Substitutions in a minibinder against a MaoC-like domain-containing protein

The target is a MaoC-like domain-containing protein from the Terrabacteria group.

Target sequence: MAASAEFKEQVRRAFAAIQPGQRYVFRRTFTEGDMALFCGLTGDYNPYHLDETFARASWYGRRILPGLLTGSMITHIGGLLGFVATEMHFRYLKAVYPGETVTCTVTFAEKDEEQRLLSAQASFVNQDGVEVLQAWFKGFPTFIRLQAEPSP

Starting binder: GLKLIYTSDPIYNPLSGTYRRTFAFILVDEDGKKVDNVIYIADVDLPEDDEEEMLEIALEEAKEMI

Backbone model:
């Protein structure tokens, strides 16, 4: 698995370009269709997501989004950076219902120069200002696609 | 205001019959100086790949994130 010198330099430059404190914001409204596609793709047929009669009787009162569907917002941001994640941690705080809007903010907090890893945290806030999910992840970017600052 | 720094190529989704583009912005003042350390990211899905219309929609979406 030998990578070219050009690719290795690209990765080195991508890592150097991200500074602690850099933030990314992405906002998404989740639909019934999104939920159905995710459940179909993953095979997650948990009745909390798919069985309205079951969900109505539960403490949620309605079908809820799979937590990983909400959490997948960080992978969209990661894709823009060619981010290779080595670990991810999710803490689920509140159910998200179809039709709700979630704003995901990713902040790179720590940069490990020795291991060449970045650590990030993500907050997920719904339309009512309530935090619904927290995430932390580690990894490294592999290319520069977003330039946060014009050069002089 | 919001300054465009990235536009993706369109991605066609045959299940929805739509094209998606991703736009990224930074927030600048009247002199063009960056106001914060945030990149605002918006996706737009439309049945037609009309980049100008998509950009208008993306700008409105990004304003909601400020």
């Amino acid at each position: 698995m030998a990578a070219s010198a050009e690719f290795k330099e690209q990765v080195r430059r991508a890592f150097a370009a991200i500074q602690p404190g850099q933030r990314y914001v992405f906002r998404r409204t989740f639909t019934e269709g999104d939920m159905a596609l995710f459940c179909g793709l993953t095979g997650d047929y948990n009745p909390y997501h798919l069985d309205e009669t079951f969900a109505r009787a539960s403490w949620y009162g309605r079908r809820i989004l799979p937590g990983l569907l909400t959490g997948s917002m960080i992978t969209h941001i990661g894709g823009l950076l060619g981010f290779v994640a080595t670990e991810m941690h999710f803490r689920y705080l509140k159910a998200v219902y179809p039709g709700e809007t979630v704003t995901c903010t990713v902040t790179f907090a720590e940069k490990d120069e020795e291991q060449r890893l970045l650590s990030a945290q993500a907050s997920f806030v719904n339309q009512d200002g309530v935090e619904v999910l927290q995430a932390w992840f580690k990894g490294f970017p592999t290319f520069i696609r977003l330039q946060a600052e014009p050069s002089p | 205001g919001l300054k465009l720094i990235y536009t993706s190529d369109p991605i066609y989704n045959p299940l929805s019959g739509t094209y998606r583009r991703t736009f990224a912005f930074i927030l600048v003042d009247e002199d063009g100086k960056k106001v914060d350390n945030v990149i605002y990211i918006a996706d737009v899905d439309l049945p037609e790949d009309d980049e100008e219309e998509m950009l208008e929609i993306a700008l409105e979406e990004a304003k909601e994130m400020i």

All structures and binding outcomes here come from computation, not from measurement.

1. Q: True or false: Lys3Arg, Val38Asp and Ile39Leu together boost the binder's predicted affinity. A: False; it falls sharply, and the mutant cannot be placed reliably on the target. In the parent (the best design so far), Lys3 makes no lasting contact, but Val38 rests against the target's Arg23 and Val25. Ile39 forms backbone hydrogen bonds with those residues and touches the target's Tyr24 and Leu146. Both lie in the binder's fourth strand, and replacing their strand-favoring, beta-branched side chains may upset its pairing with the target.

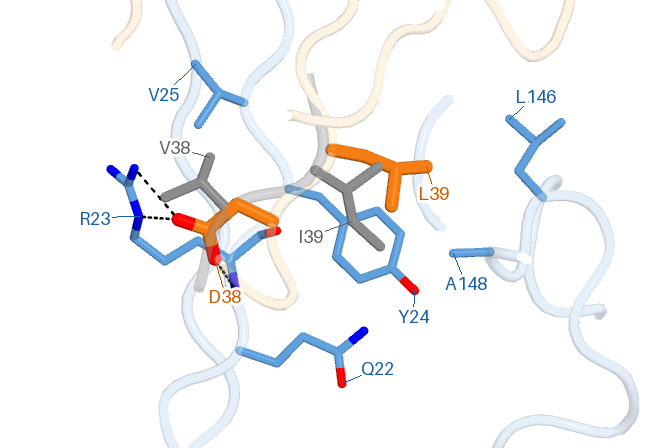
Ile39Leu and Val38Asp near the target's Arg23, Tyr24, Val25 and Leu146, with old side chains gray, new ones orange and target residues blue. In every panel, a dashed line is a polar contact in that particular model; the text follows the consensus of the predictions, so the two can differ.

2. Q: Does the Val38Thr, Ile41Met, Ala42Ile mutant retain less predicted affinity than the parent? A: No, it holds more, and becomes the parent. In the fourth strand, Thr38 keeps valine's branched shape and contacts. Met41 gives up the target's Tyr24 but keeps Phe26 and Leu80, reaches Ile77 and adds a backbone hydrogen bond to Arg27, which Ile42 grazes. Longer strand pairing and a flexible hydrophobic side chain plausibly help, though no substitution is tested alone.

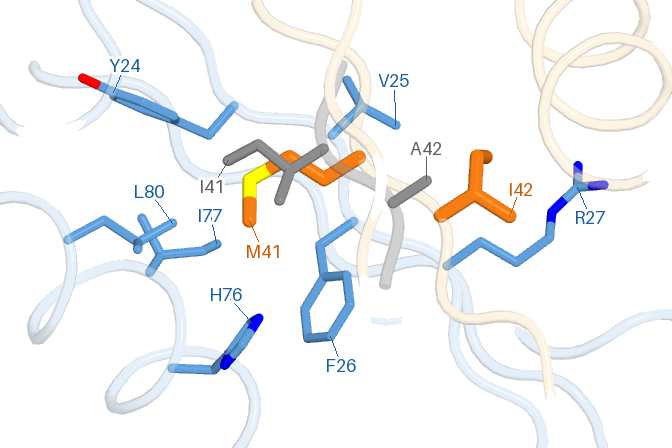
Ile41Met and Ala42Ile with the target's Phe26, Arg27, Ile77 and Leu80.

3. Q: Should I prioritize Leu15Glu, Arg20Pro and Glu61Lys when choosing binders to make? A: No; predicted binding drops steeply. Loop residue Leu15 covers the target's Ala36 and Leu37, whereas Glu15 reaches only Leu37, bringing charge to a nonpolar patch. Pro20 loses arginine's links to the target's Arg28, Thr29 and Asp34, and may distort the binder's third strand. In the helix, Lys61 loses glutamate's faint contact with the target's Arg27.

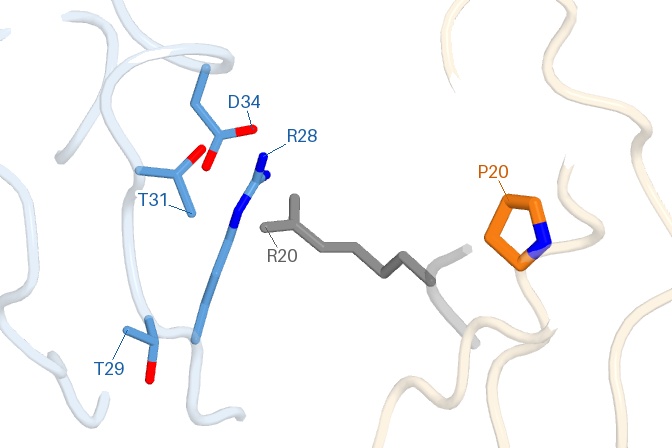
Arg20Pro beside the target's Arg28, Thr29 and Asp34.

4. Q: Is predicted binding preserved, improved or reduced following Asn13Ser, Glu61Gln and Glu64Arg? A: Greatly reduced. In the second strand, Asn13 hydrogen-bonds to the target's Gly33 backbone and touches Leu37; the shorter serine does neither. In the helix, Gln61 only brushes the target's Arg27, as glutamate does, but Arg64 loses the salt bridge to it. Removing both acids near this arginine and adding a positive charge is a likely cost.

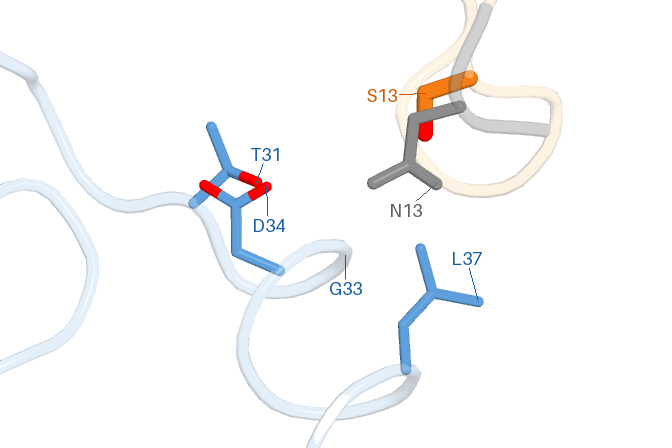
Asn13Ser near the target's Gly33 and Leu37.

5. Q: How do Gly32His and Asn37Tyr change affinity? A: They probably lower it a great deal, and no dependable binding arrangement emerges. Loop residue Gly32 has no regular target contact. Asn37, just before the fourth strand, hydrogen-bonds to the target's Gly21, Gln22 and Arg23, partly through its own backbone. A bulky ring may not fit there, or losing glycine may strain the binder's loop.

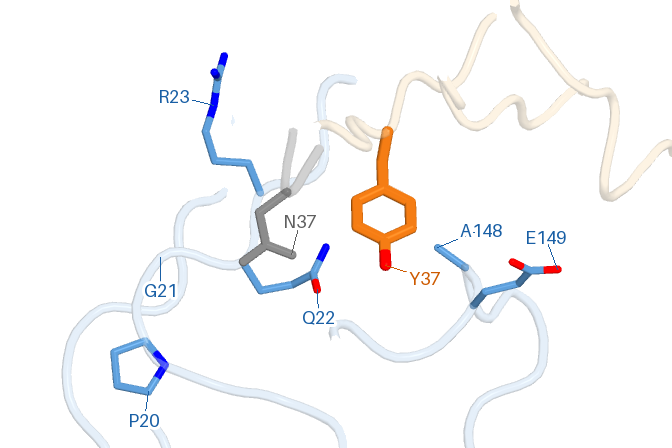
Asn37Tyr, with the mutant laid onto the parent's pose, near the target's Gly21, Gln22 and Arg23.

6. Q: What is the expected outcome of Arg20Asp, Thr22Asn and Tyr40Ile relative to the parent? A: Binding is likely much impaired. The binder shifts on the target. In the third strand, Asp20 keeps none of arginine's contacts, and Asn22 only grazes the target's His76, to which threonine hydrogen-bonds. Ile40, like tyrosine, merely skims the target's Val25. Aspartate and asparagine are poor strand formers, which may explain the shift.

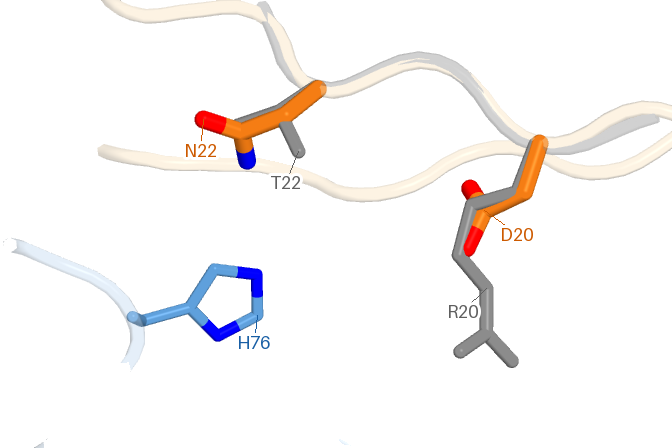
Arg20Asp and Thr22Asn, with the parent laid onto the new pose, and the target's His76.

7. Q: True or false: Ser16Asp and Lys34Asp would boost affinity. A: True, predicted affinity goes up, and this mutant becomes the parent. Loop residue Ser16 only brushes the target's Thr31 and Gly33, while Asp16 hydrogen-bonds to Thr31 and the Gly33 backbone. These bonds seem to outweigh the nearby like charge of the target's Asp34 and the loss of Asn13's bond to Gly33. The binder's own loop position 34 gives up a faint contact with the target's Ser151, so its contribution is unclear.

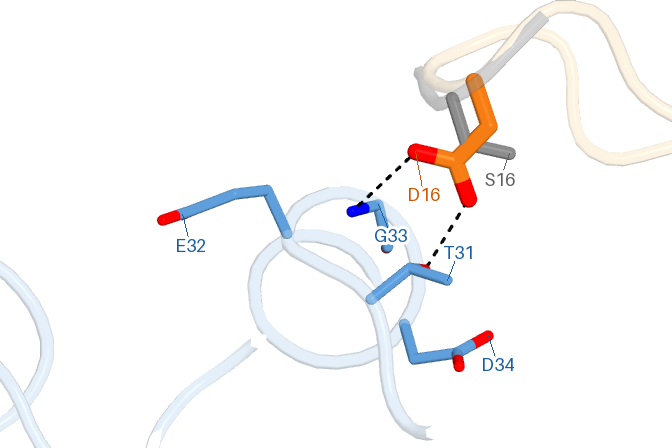
Ser16Asp beside the target's Thr31, Gly33 and Asp34.

8. Q: Does the Tyr6Glu, Asp16Gly, Ile42Asp mutant retain less affinity than the parent? A: Yes, far less is predicted. First-strand Tyr6 lies against the target's Leu80, Arg145 and Leu146; Glu6 forms a salt bridge with Arg145 but loses Leu80. Gly16 forfeits aspartate's hydrogen bonds. Asp42 turns a glancing contact with the target's Arg27 into a salt bridge. The new charge pairs apparently cannot repay the losses.

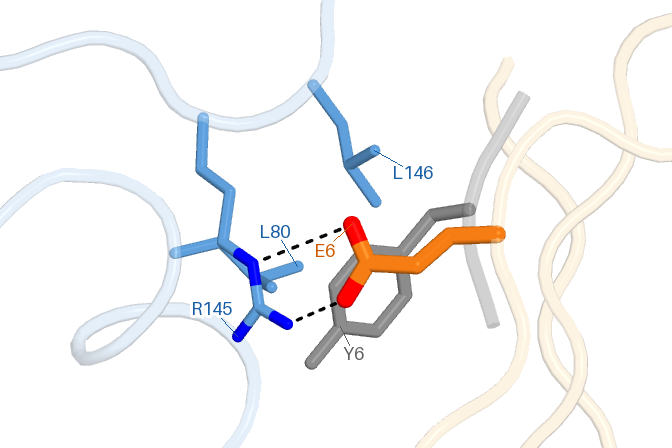
Tyr6Glu with the target's Leu80, Arg145 and Leu146.

9. Q: Should I prioritize Ile39Val and Asp43Ser? A: There is no particular reason to; predicted binding is about unchanged, so the parent stays. Val39 keeps the backbone pairing and the target's Tyr24 but loses Leu146. Ser43, further along the same strand, trades a salt bridge with the target's Arg28 for simple contact, retaining Phe26 and the backbone bond to Arg27. Preserved pairing may explain the tolerance.

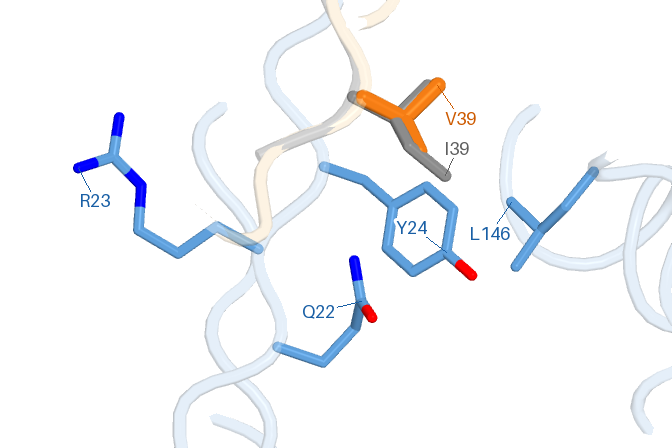
Ile39Val near the target's Arg23, Tyr24 and Leu146.

10. Q: Is predicted binding preserved, improved or reduced following Tyr6Trp, Leu15Val and Asp43Ile? A: Sharply reduced. Trp6 meets the same target residues as tyrosine, while the shorter Val15 loses the target's Ala36. Ile43 gives up the target's Phe26 and the Arg28 salt bridge, leaning on Arg28 and His76 instead, and the binder's Thr22 loses its hold on His76. Poorer fit at positions 15 and 43 is a plausible cause.

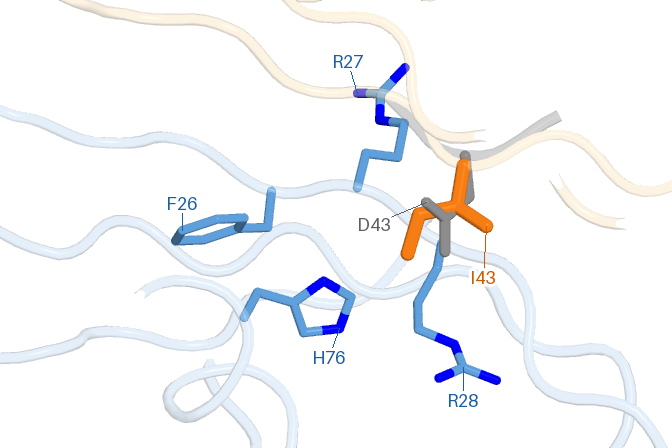
Asp43Ile among the target's Phe26, Arg27, Arg28 and His76.

11. Q: How do Arg20Glu, Ile39Val and Asp43Leu change affinity? A: They probably raise it, and this mutant becomes the parent. Leu43 loses the salt bridge but lies against the target's Phe26 and Arg28, a surface that should suit a nonpolar side chain. Val39 this time retains the target's Leu146. Glu20 surrenders arginine's bonds to the target's Thr29 and Asp34 and sits near Asp34's like charge, though it removes a positive charge beside Arg28. The contacts explain the gain only partly, but Arg20 appears dispensable.

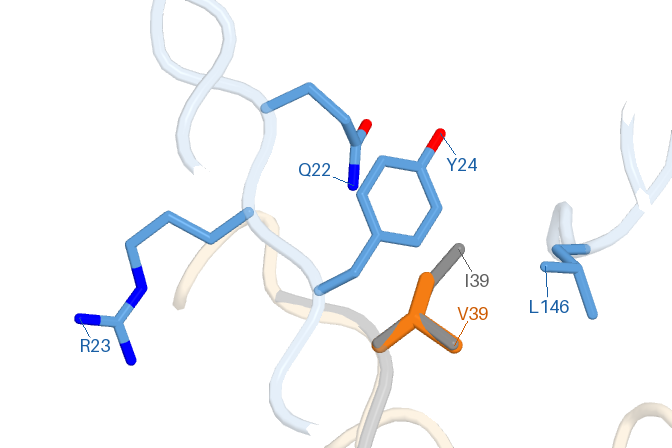
Ile39Val with the target's Arg23, Tyr24 and Leu146.

12. Q: What is the expected outcome of Tyr6Glu and Glu61Trp relative to the parent? A: Binding is likely impaired. Glu6 still touches the target's Arg145 and Leu146 but again loses Leu80, and the binder's neighboring Ile5 loses the target's Gln147. Trp61 contacts the target's Arg27 more fully than glutamate does, but removes a complementary charge. Losing the tyrosine ring may be the main cost.

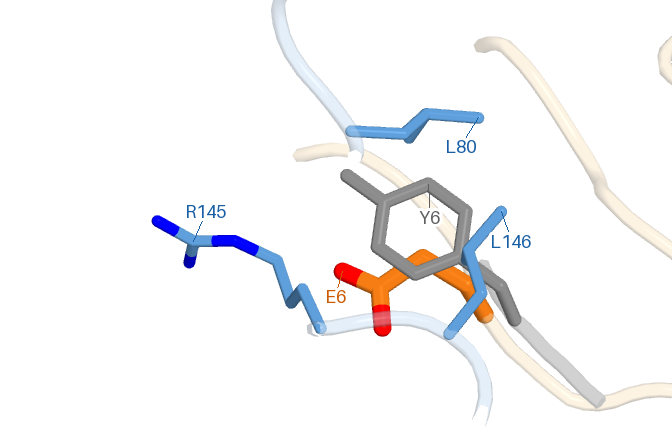
Tyr6Glu beside the target's Leu80, Arg145 and Leu146.

13. Q: True or false: Leu15Ile and Ala24Glu would boost affinity. A: False; predicted affinity goes far down. Ile15, like valine, keeps the target's Gly33 and Leu37 but misses Ala36. Third-strand Ala24 only skims the target's Leu146, whereas Glu24 reaches Leu80 and forms a salt bridge with Arg145. The binder's Tyr6 meanwhile loses Leu80 and Leu146, suggesting that glutamate crowds the ring off this hydrophobic patch.

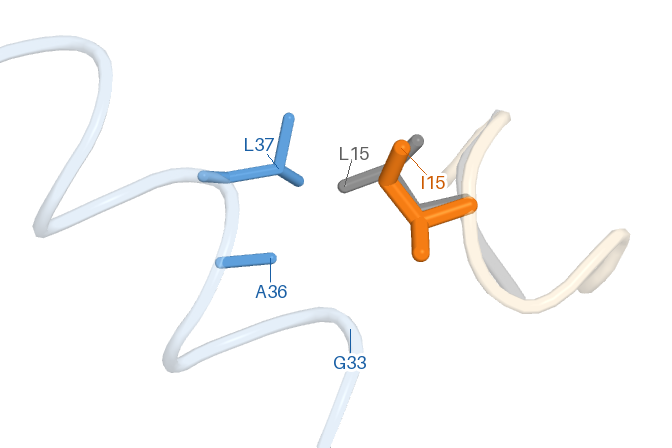
Leu15Ile against the target's Gly33, Ala36 and Leu37.

14. Q: Does the Thr22Tyr, Thr38Asp, Leu43Tyr mutant retain less affinity than the parent? A: Yes, much less is predicted, and its placement is uncertain. In the parent, Thr22 hydrogen-bonds to the target's His76, Thr38 bonds to Arg23 and touches Val25, and Leu43 covers Phe26 and Arg28. The tyrosines may be too large. Both mutants with Asp38 also lack a reliable pose, which casts suspicion on it without isolating it.

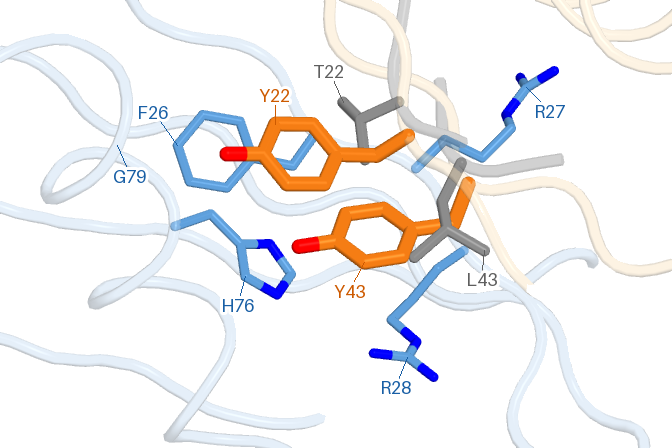
Leu43Tyr and Thr22Tyr near the target's Phe26, Arg28 and His76.

15. Q: Should I prioritize Tyr6Asp, Leu15Trp and Met65Trp? A: No, deprioritize them; predicted binding falls heavily. Asp6 loses the target's Leu146. Trp15 keeps leucine's partners, so its contacts reveal no fault. In the helix, Met65 spans the target's Val25 and Arg27, while Trp65 holds only Arg27. Reduced hydrophobic contact at positions 6 and 65 may account for the drop.

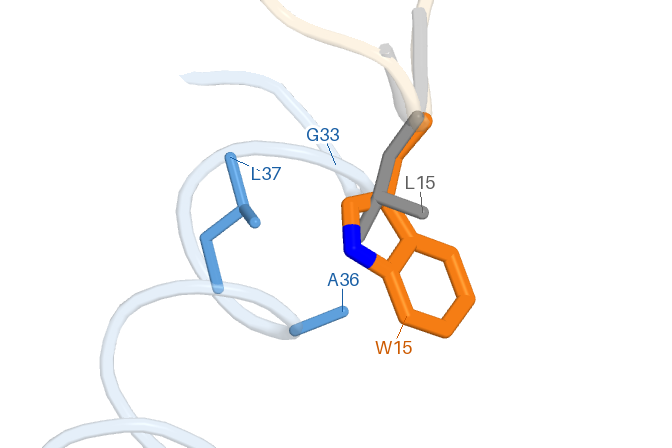
Leu15Trp with the target's Gly33, Ala36 and Leu37.

16. Q: Is predicted binding preserved, improved or reduced following Tyr6Asp and Ile42Leu? A: Strongly reduced. Asp6 gains a salt bridge to the target's Arg145 but loses Leu146, which the binder's Val39 also releases. Leu42 sits more firmly against the target's Arg27 than isoleucine does. Since this second substitution is conservative, replacing the aromatic ring with a small acid seems the likelier cause.

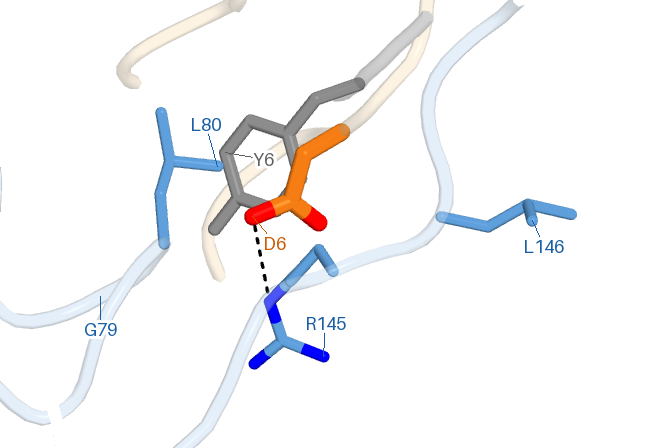
Tyr6Asp near the target's Leu80, Arg145 and Leu146.

The best design is the mutant from trial 11, predicted to bind far better than the start, with a confidently modelled interface. It carries Ser16Asp, Arg20Glu, Lys34Asp, Val38Thr, Ile39Val, Ile41Met, Ala42Ile and Asp43Leu.

Final binder: GLKLIYTSDPIYNPLDGTYERTFAFILVDEDGKDVDNTVYMILVDLPEDDEEEMLEIALEEAKEMI

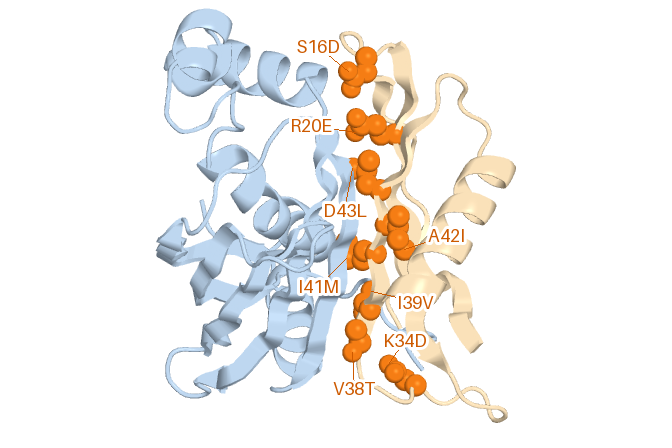
The final complex, with the target pale blue, the binder pale orange and side chains that differ from the start as orange spheres.

What does this target want? The predictions favor a binder whose residues 37 to 43 pair, backbone to backbone, with the target's Arg23, Val25 and Arg27. Along that stretch they favor asparagine at 37, small beta-branched residues at 38 and 39, and methionine at 41 and leucine at 43 against the target's Phe26. Around it, they favor Tyr6 on the target's Leu80, Arg145 and Leu146, Leu15 on Ala36 and Leu37, and Met65 on Val25. The preferred polar partners are Asp16 for the target's Thr31 and Gly33, Thr22 for His76, and Glu64 for Arg27.

Because substitutions come in groups, these preferences are inferences. The predictions argue against acids at binder positions 6, 24 and 38, proline at 20, beta-branched replacements for Leu15, and large rings at 22, 37 and 65. Above all, they disfavor gaining a salt bridge at the expense of hydrophobic contact.